# Designing a minibinder against Frondihabitans glutaminase

Target sequence: MTDASGDSADSAQPAIDPAQAAADLERLLRATVERLDASGARDEALGEVRLPRGFGPFKTSVQIAPVGRAWRLGILLVTSDARLFRVGRITRATETGRPQSLSLSVEQRRAERVAATKGHFAEGEVVNFEYEAIALDPESLARGDGSLSIDGSRVVLAWNSPGDRRDLAAYLDEMFVLLFDS

Starting binder: MFKKFIERFKKASSSRRSILLYILILDIELDIYPKEEVEKVFDKLIEISKDDEEFAKWLEEKKEEVLKLYEQ

Modelled complex:
């Protein structure tokens, strides 16, 4: 009548519970931030598009205003307070010559560079904008309808489709190595 | 120009190749490279990916999209 031993407490359930997954995720992101900070990895600017304001000669133009910093790890952005975003659009805050050809995508990229140069960034730095926050709470992880979900005992990063998933911890480690691989 | 990237891509699994391609596309859009070098790298990636027909087709589409940067 030893019994009870392995039966209820040890259930072999493959899935980690959402609250535990969220706690593990926070520890992973904090550890990743500590690693990035200690390594001196170069971060990038976070920006927010600001629409024109004012009238006449005092009217501002479209600009991208600085709102923070993040390290770009492939398709992810990680801030020093362990927030996570999916990369959106990027540009440099530098003036470039106007191309002679004017396709739609070239004009949009030029407009983005111009908007970034108006935003008080350091010359030539990379500016991320229109990035999307990744929810880190247990309920979001359990639903798995965004970039992160739970797969067995691990948090996985969903890529382009639900079937293209990678262990998040392994992804972050690989992207960290790539930051220093010239 | 892209030799190190091509070596990483060759060694990568299918899922990692998707990530590397996304990173490459961001880099090209951020720092515009000579058109010929962009064409060469995409052609090489398509050749490396020939046994994955769906991915190779997606690469062809991405190549054309990126090359719009160089249109008049």
């Amino acid at each position: 009548m030893t019994d009870a031993s392995g039966d209820s407490a040890d259930s072999a359930q493959p899935a980690i519970d959402p609250a535990q997954a969220a706690a593990d995720l926070e520890r992973l992101l904090r550890a990743t931030v500590e690693r990035l900070d200690a390594s001196g990895a170069r971060d990038e600017a976070l920006g927010e598009v600001r629409l024109p304001r004012g009238f006449g000669p005092f009217k501002t133009s479209v600009q991208i205003a600085p709102v923070g910093r993040a390290w770009r790890l492939g398709i992810l952005l990680v801030t020093s307070d362990a927030r996570l975003f999916r990369v959106g659009r990027i540009t440099r805050a530098t003036e470039t010559g106007r191309p002679q050809s004017l396709s739609l995508s070239v004009e949009q990229r030029r407009a983005e560079r111009v908007a970034a140069t108006k935003g008080h960034f350091a010359e030539g730095e990379v500016v991320n904008f229109e990035y999307e926050a990744i929810a880190l709470d247990p309920e979001s992880l359990a639903r798995g309808d965004g970039s992160l979900s739970i797969d067995g005992s691990r948090v996985v990063l969903a890529w382009n489709s639900p079937g293209d998933r990678r262990d998040l911890a392994a992804y972050l480690d690989e992207m960290f190595v790539l930051l220093f691989d010239s | 120009m892209f030799k190190k990237f091509i070596e990483r891509f060759k060694k990568a699994s299918s899922s990692r190749r998707s990530i590397l391609l996304y990173i490459l596309i961001l880099d090209i859009e951020l720092d515009i490279y000579p058109k010929e070098e962009v064409e060469k790298v995409f052609d090489k990636l398509i050749e490396i990916s020939k046994d994955d027909e769906e991915f190779a087709k997606w690469l062809e589409e991405k190549k054309e999209e990126v090359l719009k940067l160089y249109e008049q």

All structures and binding changes described here are computed predictions, not measurements.

## 1. Positions 19 and 26

Suppose the binder gets alanine in place of both Ile19 and Leu26: what happens to predicted binding?

It increases, and this variant becomes the incumbent. In the binder's second helix, Ile19 lies against target Trp159, Tyr171 and Met175, and Leu26 against target Val87 and Ile90. Ala19 keeps only Met175, while Ala26 grazes target Arg72 and Ile90. The binder shifts, bringing its Arg16 and Ile23 onto target Leu178. Less bulk may let it settle better, though neither swap is tested alone.

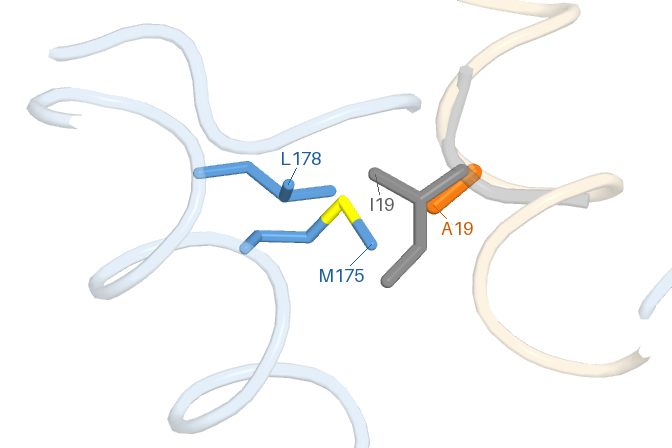
Alanine in place of Ile19 near target Met175 and Leu178, with the old binder laid onto the new pose, the old side chain gray, the new one orange and target residues blue. The close-ups each come from a single predicted structure, whose polar contacts are dashed; the discussion ignores those that don't recur across predictions.

## 2. Positions 32 and 55

Is predicted binding worse or better with methionine in place of Ile32 and leucine in place of Phe55?

Far worse, with no reliable docked arrangement, so the incumbent stays. The binder's loop residue Ile32 rests on target Val106 and Arg109, whereas Phe55, in its fourth helix, makes no lasting contact. Losing that phenylalanine could disturb the binder's own fold, but the contacts cannot settle the cause.

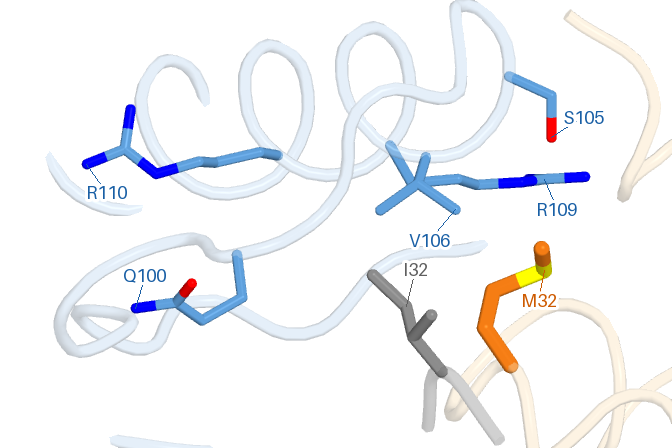
Methionine in place of Ile32, with target Ser105, Val106 and Arg109.

## 3. Positions 8, 30 and 31

What would you anticipate from isoleucine in place of Arg8, alanine in place of Leu30 and glycine in place of Asp31?

A steep predicted decline, leaving the binder's placement uncertain and the incumbent standing. Binder Arg8 forms a salt bridge with target Asp181, Leu30 covers target Ile90, Thr91 and Val126, and Asp31 pairs with target Arg92 and Arg113. The swaps remove charge pairs and a hydrophobic side chain together, so their effects cannot be separated here.

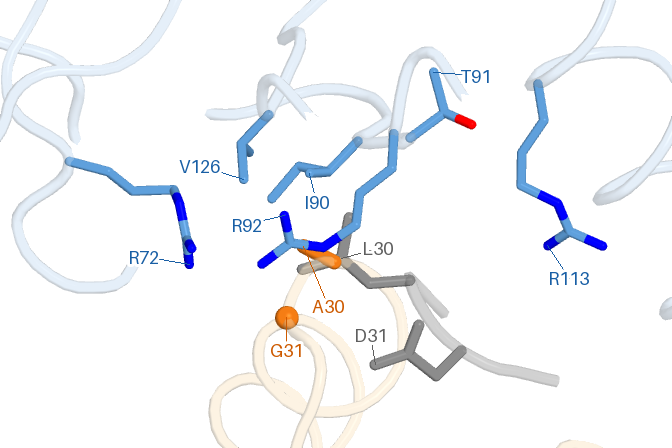
Alanine in place of Leu30 and glycine in place of Asp31, with target Ile90, Arg92 and Arg113.

## 4. Positions 8 and 16

With isoleucine in place of Arg8 and valine in place of Arg16, would the binder be expected to hold on more firmly?

Yes, more firmly, and both swaps carry forward. The arginines give up salt bridges to target Glu174 and Asp181. Instead, Ile8 in the binder's first helix meets target Leu178, and Val16 in the following loop leans on Glu174. The binder moves, and its Ser13 gains hydrogen bonds to target Arg166 and Glu174. Close packing and short polar contacts may suit this surface better than long, flexible charged groups.

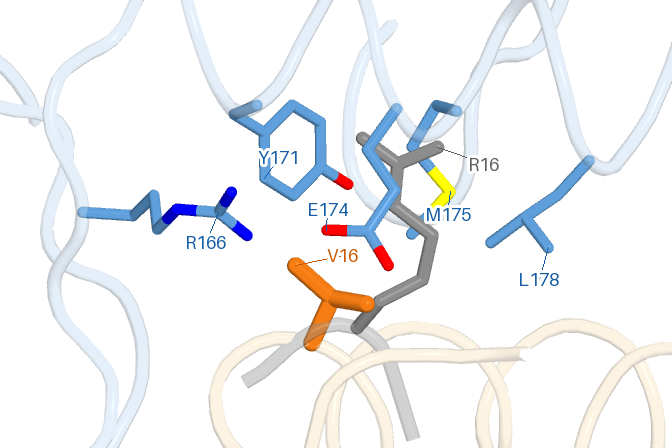
Valine in place of Arg16 near target Tyr171, Glu174 and Met175, with the old binder laid onto the new pose.

## 5. Position 30

What happens to modelled binding with just alanine in place of Leu30?

It increases, giving a new incumbent. Ala30 keeps target Ile90 and Thr91, releases Arg92 and Val126, and gains a backbone hydrogen bond to target Arg113. Binder Asp31 now nestles against Arg92 and pairs with Arg113, suggesting that the smaller neighbour gives it room. With Ile8 and Ala30 both accepted, glycine at 31 becomes the main suspect in variant 3.

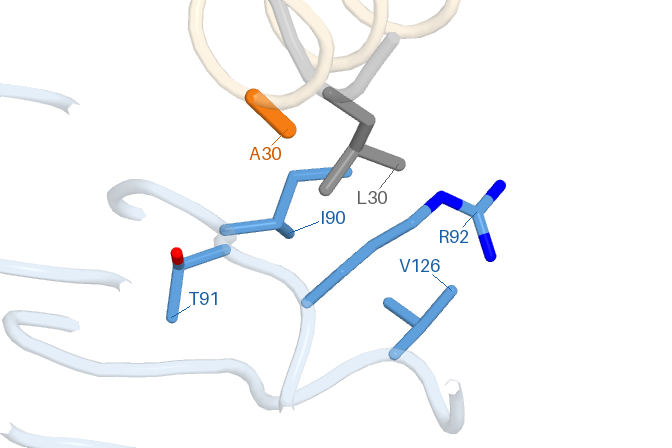
Alanine in place of Leu30, with target Ile90, Thr91, Arg92 and Val126.

## 6. Positions 12, 69 and 72

Is binding predicted to be worse or better with proline in place of Ala12, phenylalanine in place of Leu69 and proline in place of Gln72?

Much worse: no convincing complex emerges, and the swaps are dropped. In the incumbent, Ala12 touches target Leu178, Leu69 lies on target Ser105 with a backbone hydrogen bond to Ser103, and Gln72 only brushes Ser103. Proline could distort the loop at 12, or phenylalanine could crowd the target, but neither explanation is isolated.

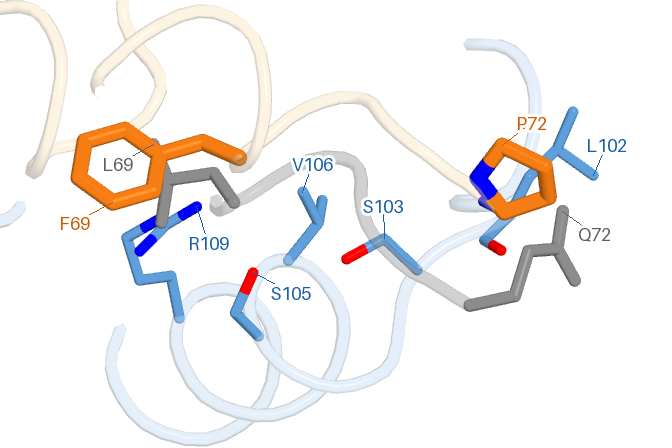
Phenylalanine in place of Leu69 and proline in place of Gln72, with target Ser103 and Ser105.

## 7. Positions 19, 30 and 32

What outcome would you expect from proline in place of Ala19 and leucine in place of both Ala30 and Ile32?

A predicted decline, so the incumbent remains. Pro19 keeps alanine's contacts with target Trp159 and Tyr171, though proline can strain a helix. Leu32 moves from target Val106 to Leu102. Leu30 regains target Arg92 and Val126, while binder Asp31 loses its packing on Arg92 and its bridge to target Arg113. This mirrors variant 5, so leucine at 30 plausibly contributes.

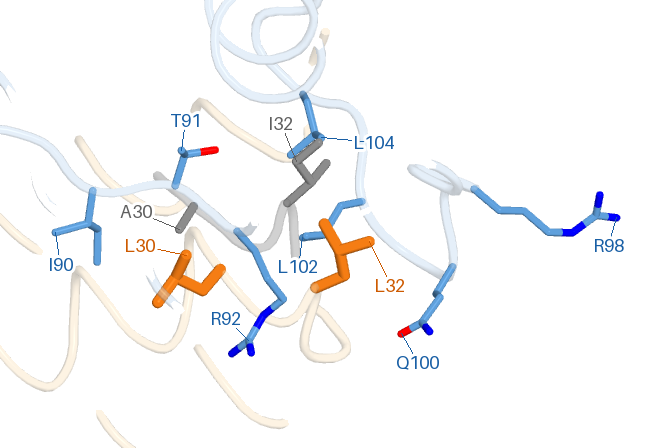
Leucine in place of Ala30 and Ile32, with target Ile90, Arg92 and Leu102.

## 8. Position 23

Would serine in place of Ile23 give a firmer modelled hold?

Yes, and this variant takes over. In the binder's second helix, Ile23 sits against target Gly74 and Leu179. Serine keeps Gly74 and hydrogen-bonds to target Arg72 through both side chain and backbone. Binder Ala19 also reaches target Ile75, and Tyr22 regains target Trp159. A small polar residue apparently satisfies the arginine while letting the helix lie closer.

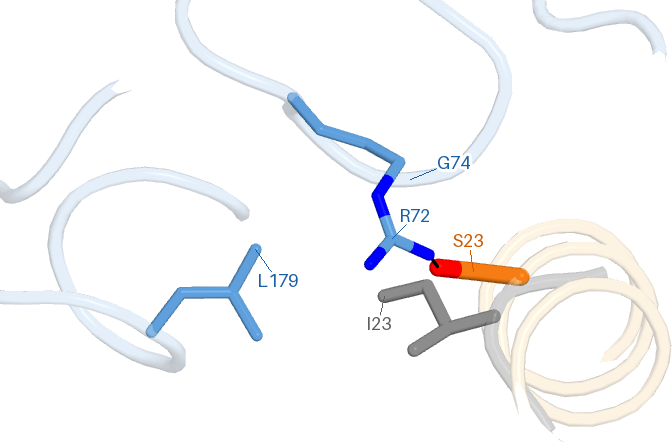
Serine in place of Ile23, with target Arg72, Gly74 and Leu179.

## 9. Positions 18 and 71

Suppose we introduce alanine in place of Ser18 and asparagine in place of Glu71: how does predicted binding respond?

It decreases sharply, and neither swap is kept. Binder Ser18 hydrogen-bonds to target Trp159 and Asp164, whereas alanine can only rest against the tryptophan. Binder Ser13 also loses its bond to target Arg166. Position 71 merely goes from grazing target Ser103 to no stable contact, so the missing hydroxyl is the likelier cause.

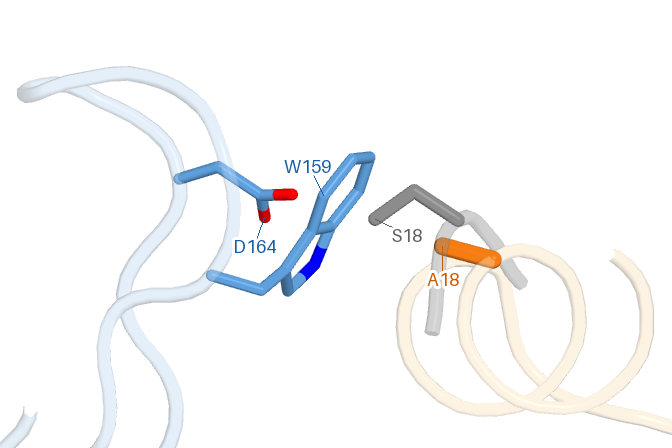
Alanine in place of Ser18, with target Trp159 and Asp164.

## 10. Positions 12, 20 and 29

Is computed binding worse or better with isoleucine in place of both Ala12 and Leu20, and glutamine in place of Glu29?

Far worse, so the incumbent holds. Local contacts explain little: Ile12 packs against target Leu178, Ile20 keeps leucine's contact with target Met175, and Gln29 gains a backbone hydrogen bond to target Arg109. Elsewhere, binder Ile8 leaves target Leu179, Ala19 leaves target Ile75, and Ser23 loses its backbone bond to target Arg72. The branched isoleucines may unsettle the helix's seating.

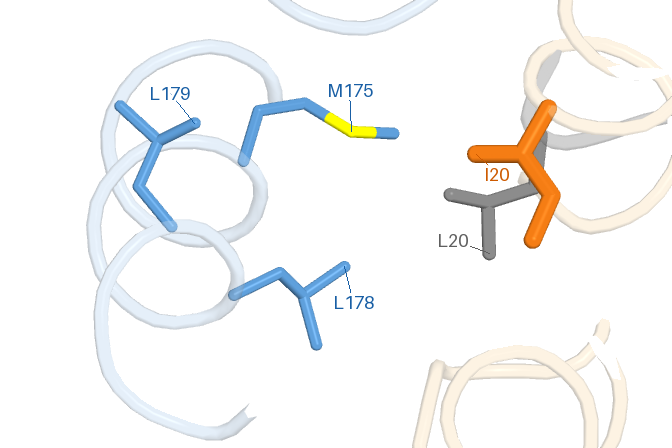
Isoleucine in place of Leu20, with target Met175, Leu178 and Leu179.

## 11. Positions 19, 23 and 29

What would you anticipate with arginine in place of Ala19, valine in place of Ser23 and phenylalanine in place of Glu29?

A large predicted decline, without a dependable binding position, and the variant is set aside. Arginine probably struggles to fit where Ala19 tucks against target Ile75, Trp159 and Tyr171. Valine lacks the hydroxyl that Ser23 offers target Arg72, while Glu29 has only a glancing contact with target Arg109 to lose. More than one swap may be responsible.

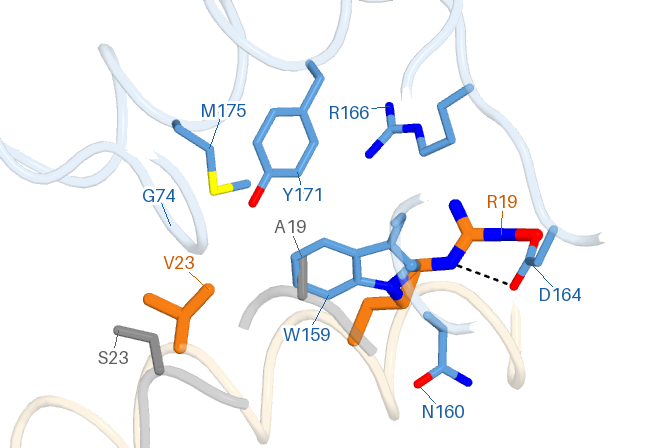
Arginine in place of Ala19 and valine in place of Ser23, with target Gly74, Trp159 and Tyr171.

## 12. Position 19

With isoleucine in place of Ala19 alone, would the binder be expected to grip more firmly?

No, far less firmly; it has no trustworthy placement, and alanine stays. Isoleucine docks at this position in the starting design, but the binder has since shifted. Its present fit against target Ile75, Trp159 and Tyr171 seems to leave room for little more than a methyl group.

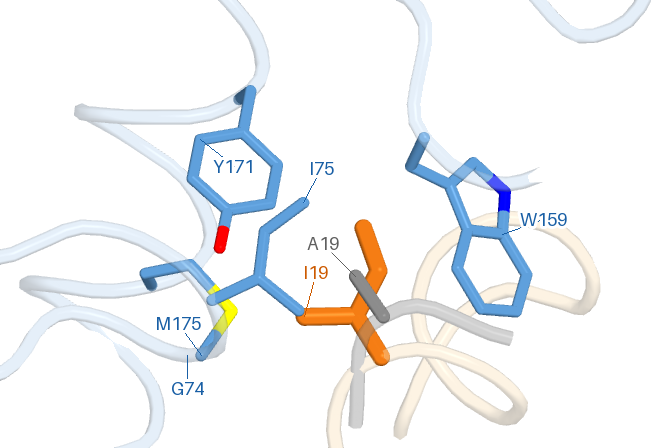
Isoleucine in place of Ala19, with target Ile75, Trp159 and Tyr171.

## 13. Positions 22, 26 and 32

What happens to predicted binding with leucine in place of both Tyr22 and Ala26, and methionine in place of Ile32?

It increases, and all three swaps join the incumbent. Leu22 keeps target Ile75 and Asn160 but gives up Trp159 and the hydrogen bond to Asn160. Leu26 extends from target Ile90 onto Val87, plausibly filling out that hydrophobic patch. Met32 skims target Ser105, Val106 and Arg109, and binder Ser23 adds a hydrogen bond to target Gly74's backbone. Credit cannot be divided, but accepting Met32 here casts suspicion on leucine at 55 in variant 2.

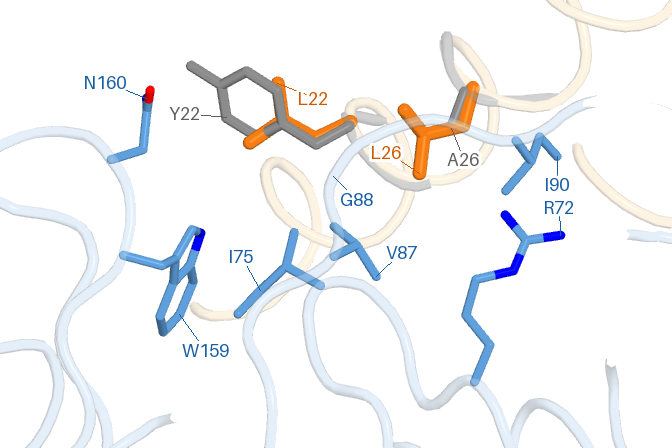
Leucine in place of Tyr22 and Ala26, with target Ile75, Val87, Ile90 and Asn160.

## 14. Positions 4, 8 and 72

Is modelled binding worse or better with arginine in place of Lys4 and leucine in place of both Ile8 and Gln72?

Neither; it is about the same, and the incumbent stays. Unlike lysine, Arg4 reaches the target, hydrogen-bonding to Leu179's backbone. Leu8 covers target Leu178 as isoleucine does, and position 72 still hardly touches the target. Binder Trp58 meets target Asn160, but the added contacts bring no evident net gain.

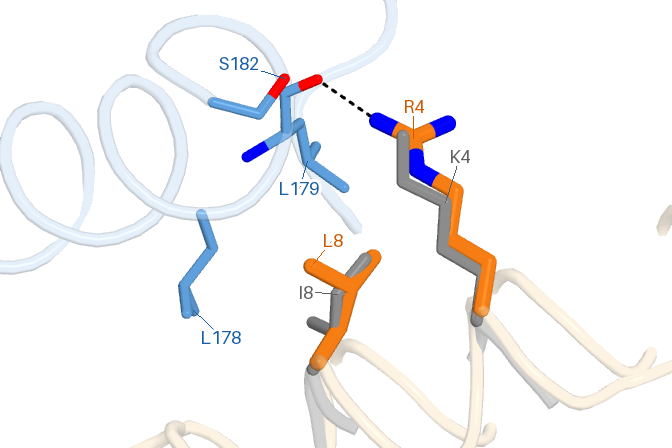
Leucine in place of Ile8 and arginine in place of Lys4, with target Leu178 and Leu179.

## 15. Positions 13 and 30

What would you expect from methionine in place of Ser13 and arginine in place of Ala30?

Essentially no predicted change, so neither is adopted. Met13 trades serine's side-chain hydrogen bonds to target Arg166 and Glu174 for packing on Glu174, keeping the backbone bond. Arg30 spreads from target Ile90 onto Thr91, Arg92 and Val126, but puts positive charge near target Arg72 and Arg92, and binder Asp31 loses its packing on Arg92. Gains and losses may cancel.

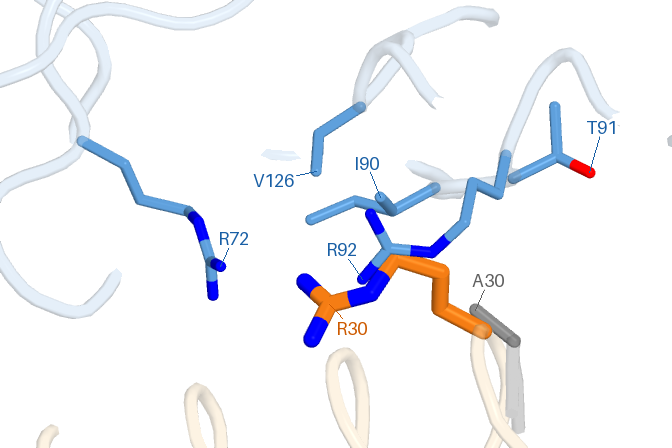
Arginine in place of Ala30, with target Arg72, Ile90, Arg92 and Val126.

## What the predictions favor

The best design is variant 13, predicted to bind far better than the start, with a confidently modelled interface.

Final binder: MFKKFIEIFKKASSSVRSALLLSLILDIEADMYPKEEVEKVFDKLIEISKDDEEFAKWLEEKKEEVLKLYEQ

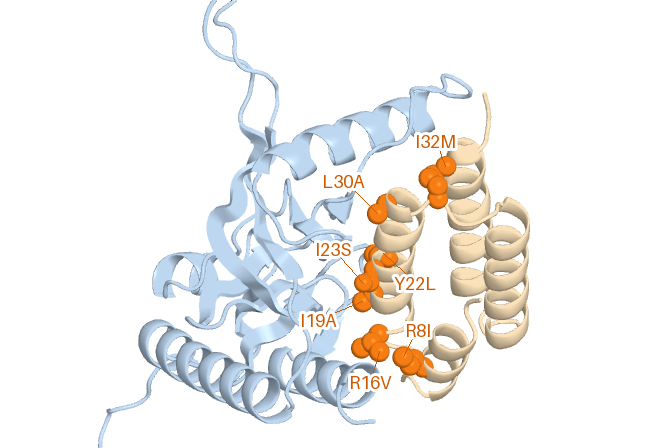
The whole final complex, with the target pale blue, the binder pale orange and side chains that differ from the start as orange spheres.

The predictions favor a binder whose second helix lies close against the target on small residues. The clearest single-swap evidence supports alanine at 19 against target Ile75, Trp159 and Tyr171, serine at 23 beside target Arg72 and Gly74, and alanine rather than leucine at 30 over target Ile90.

Around these, moderate hydrophobic side chains appear to fit, though they are tested only in combinations. Binder Ile8 covers target Leu178, Val16 and Leu20 meet target Met175, Leu22 meets target Ile75, and Leu26 spans target Val87 and Ile90. Polar anchors complete the interface: binder Ser18 bonds to target Trp159 and Asp164, while Asp27 and Asp31 pair with target Arg72 and Arg92 respectively. Positions 13 and 30 can tolerate longer side chains together, without predicted gain.

Above all, the predictions argue against bulk at 19. Less directly, they caution against losing the hydroxyls at 18 and 23 or the charge at 31, replacing Phe55, and introducing prolines at the interface.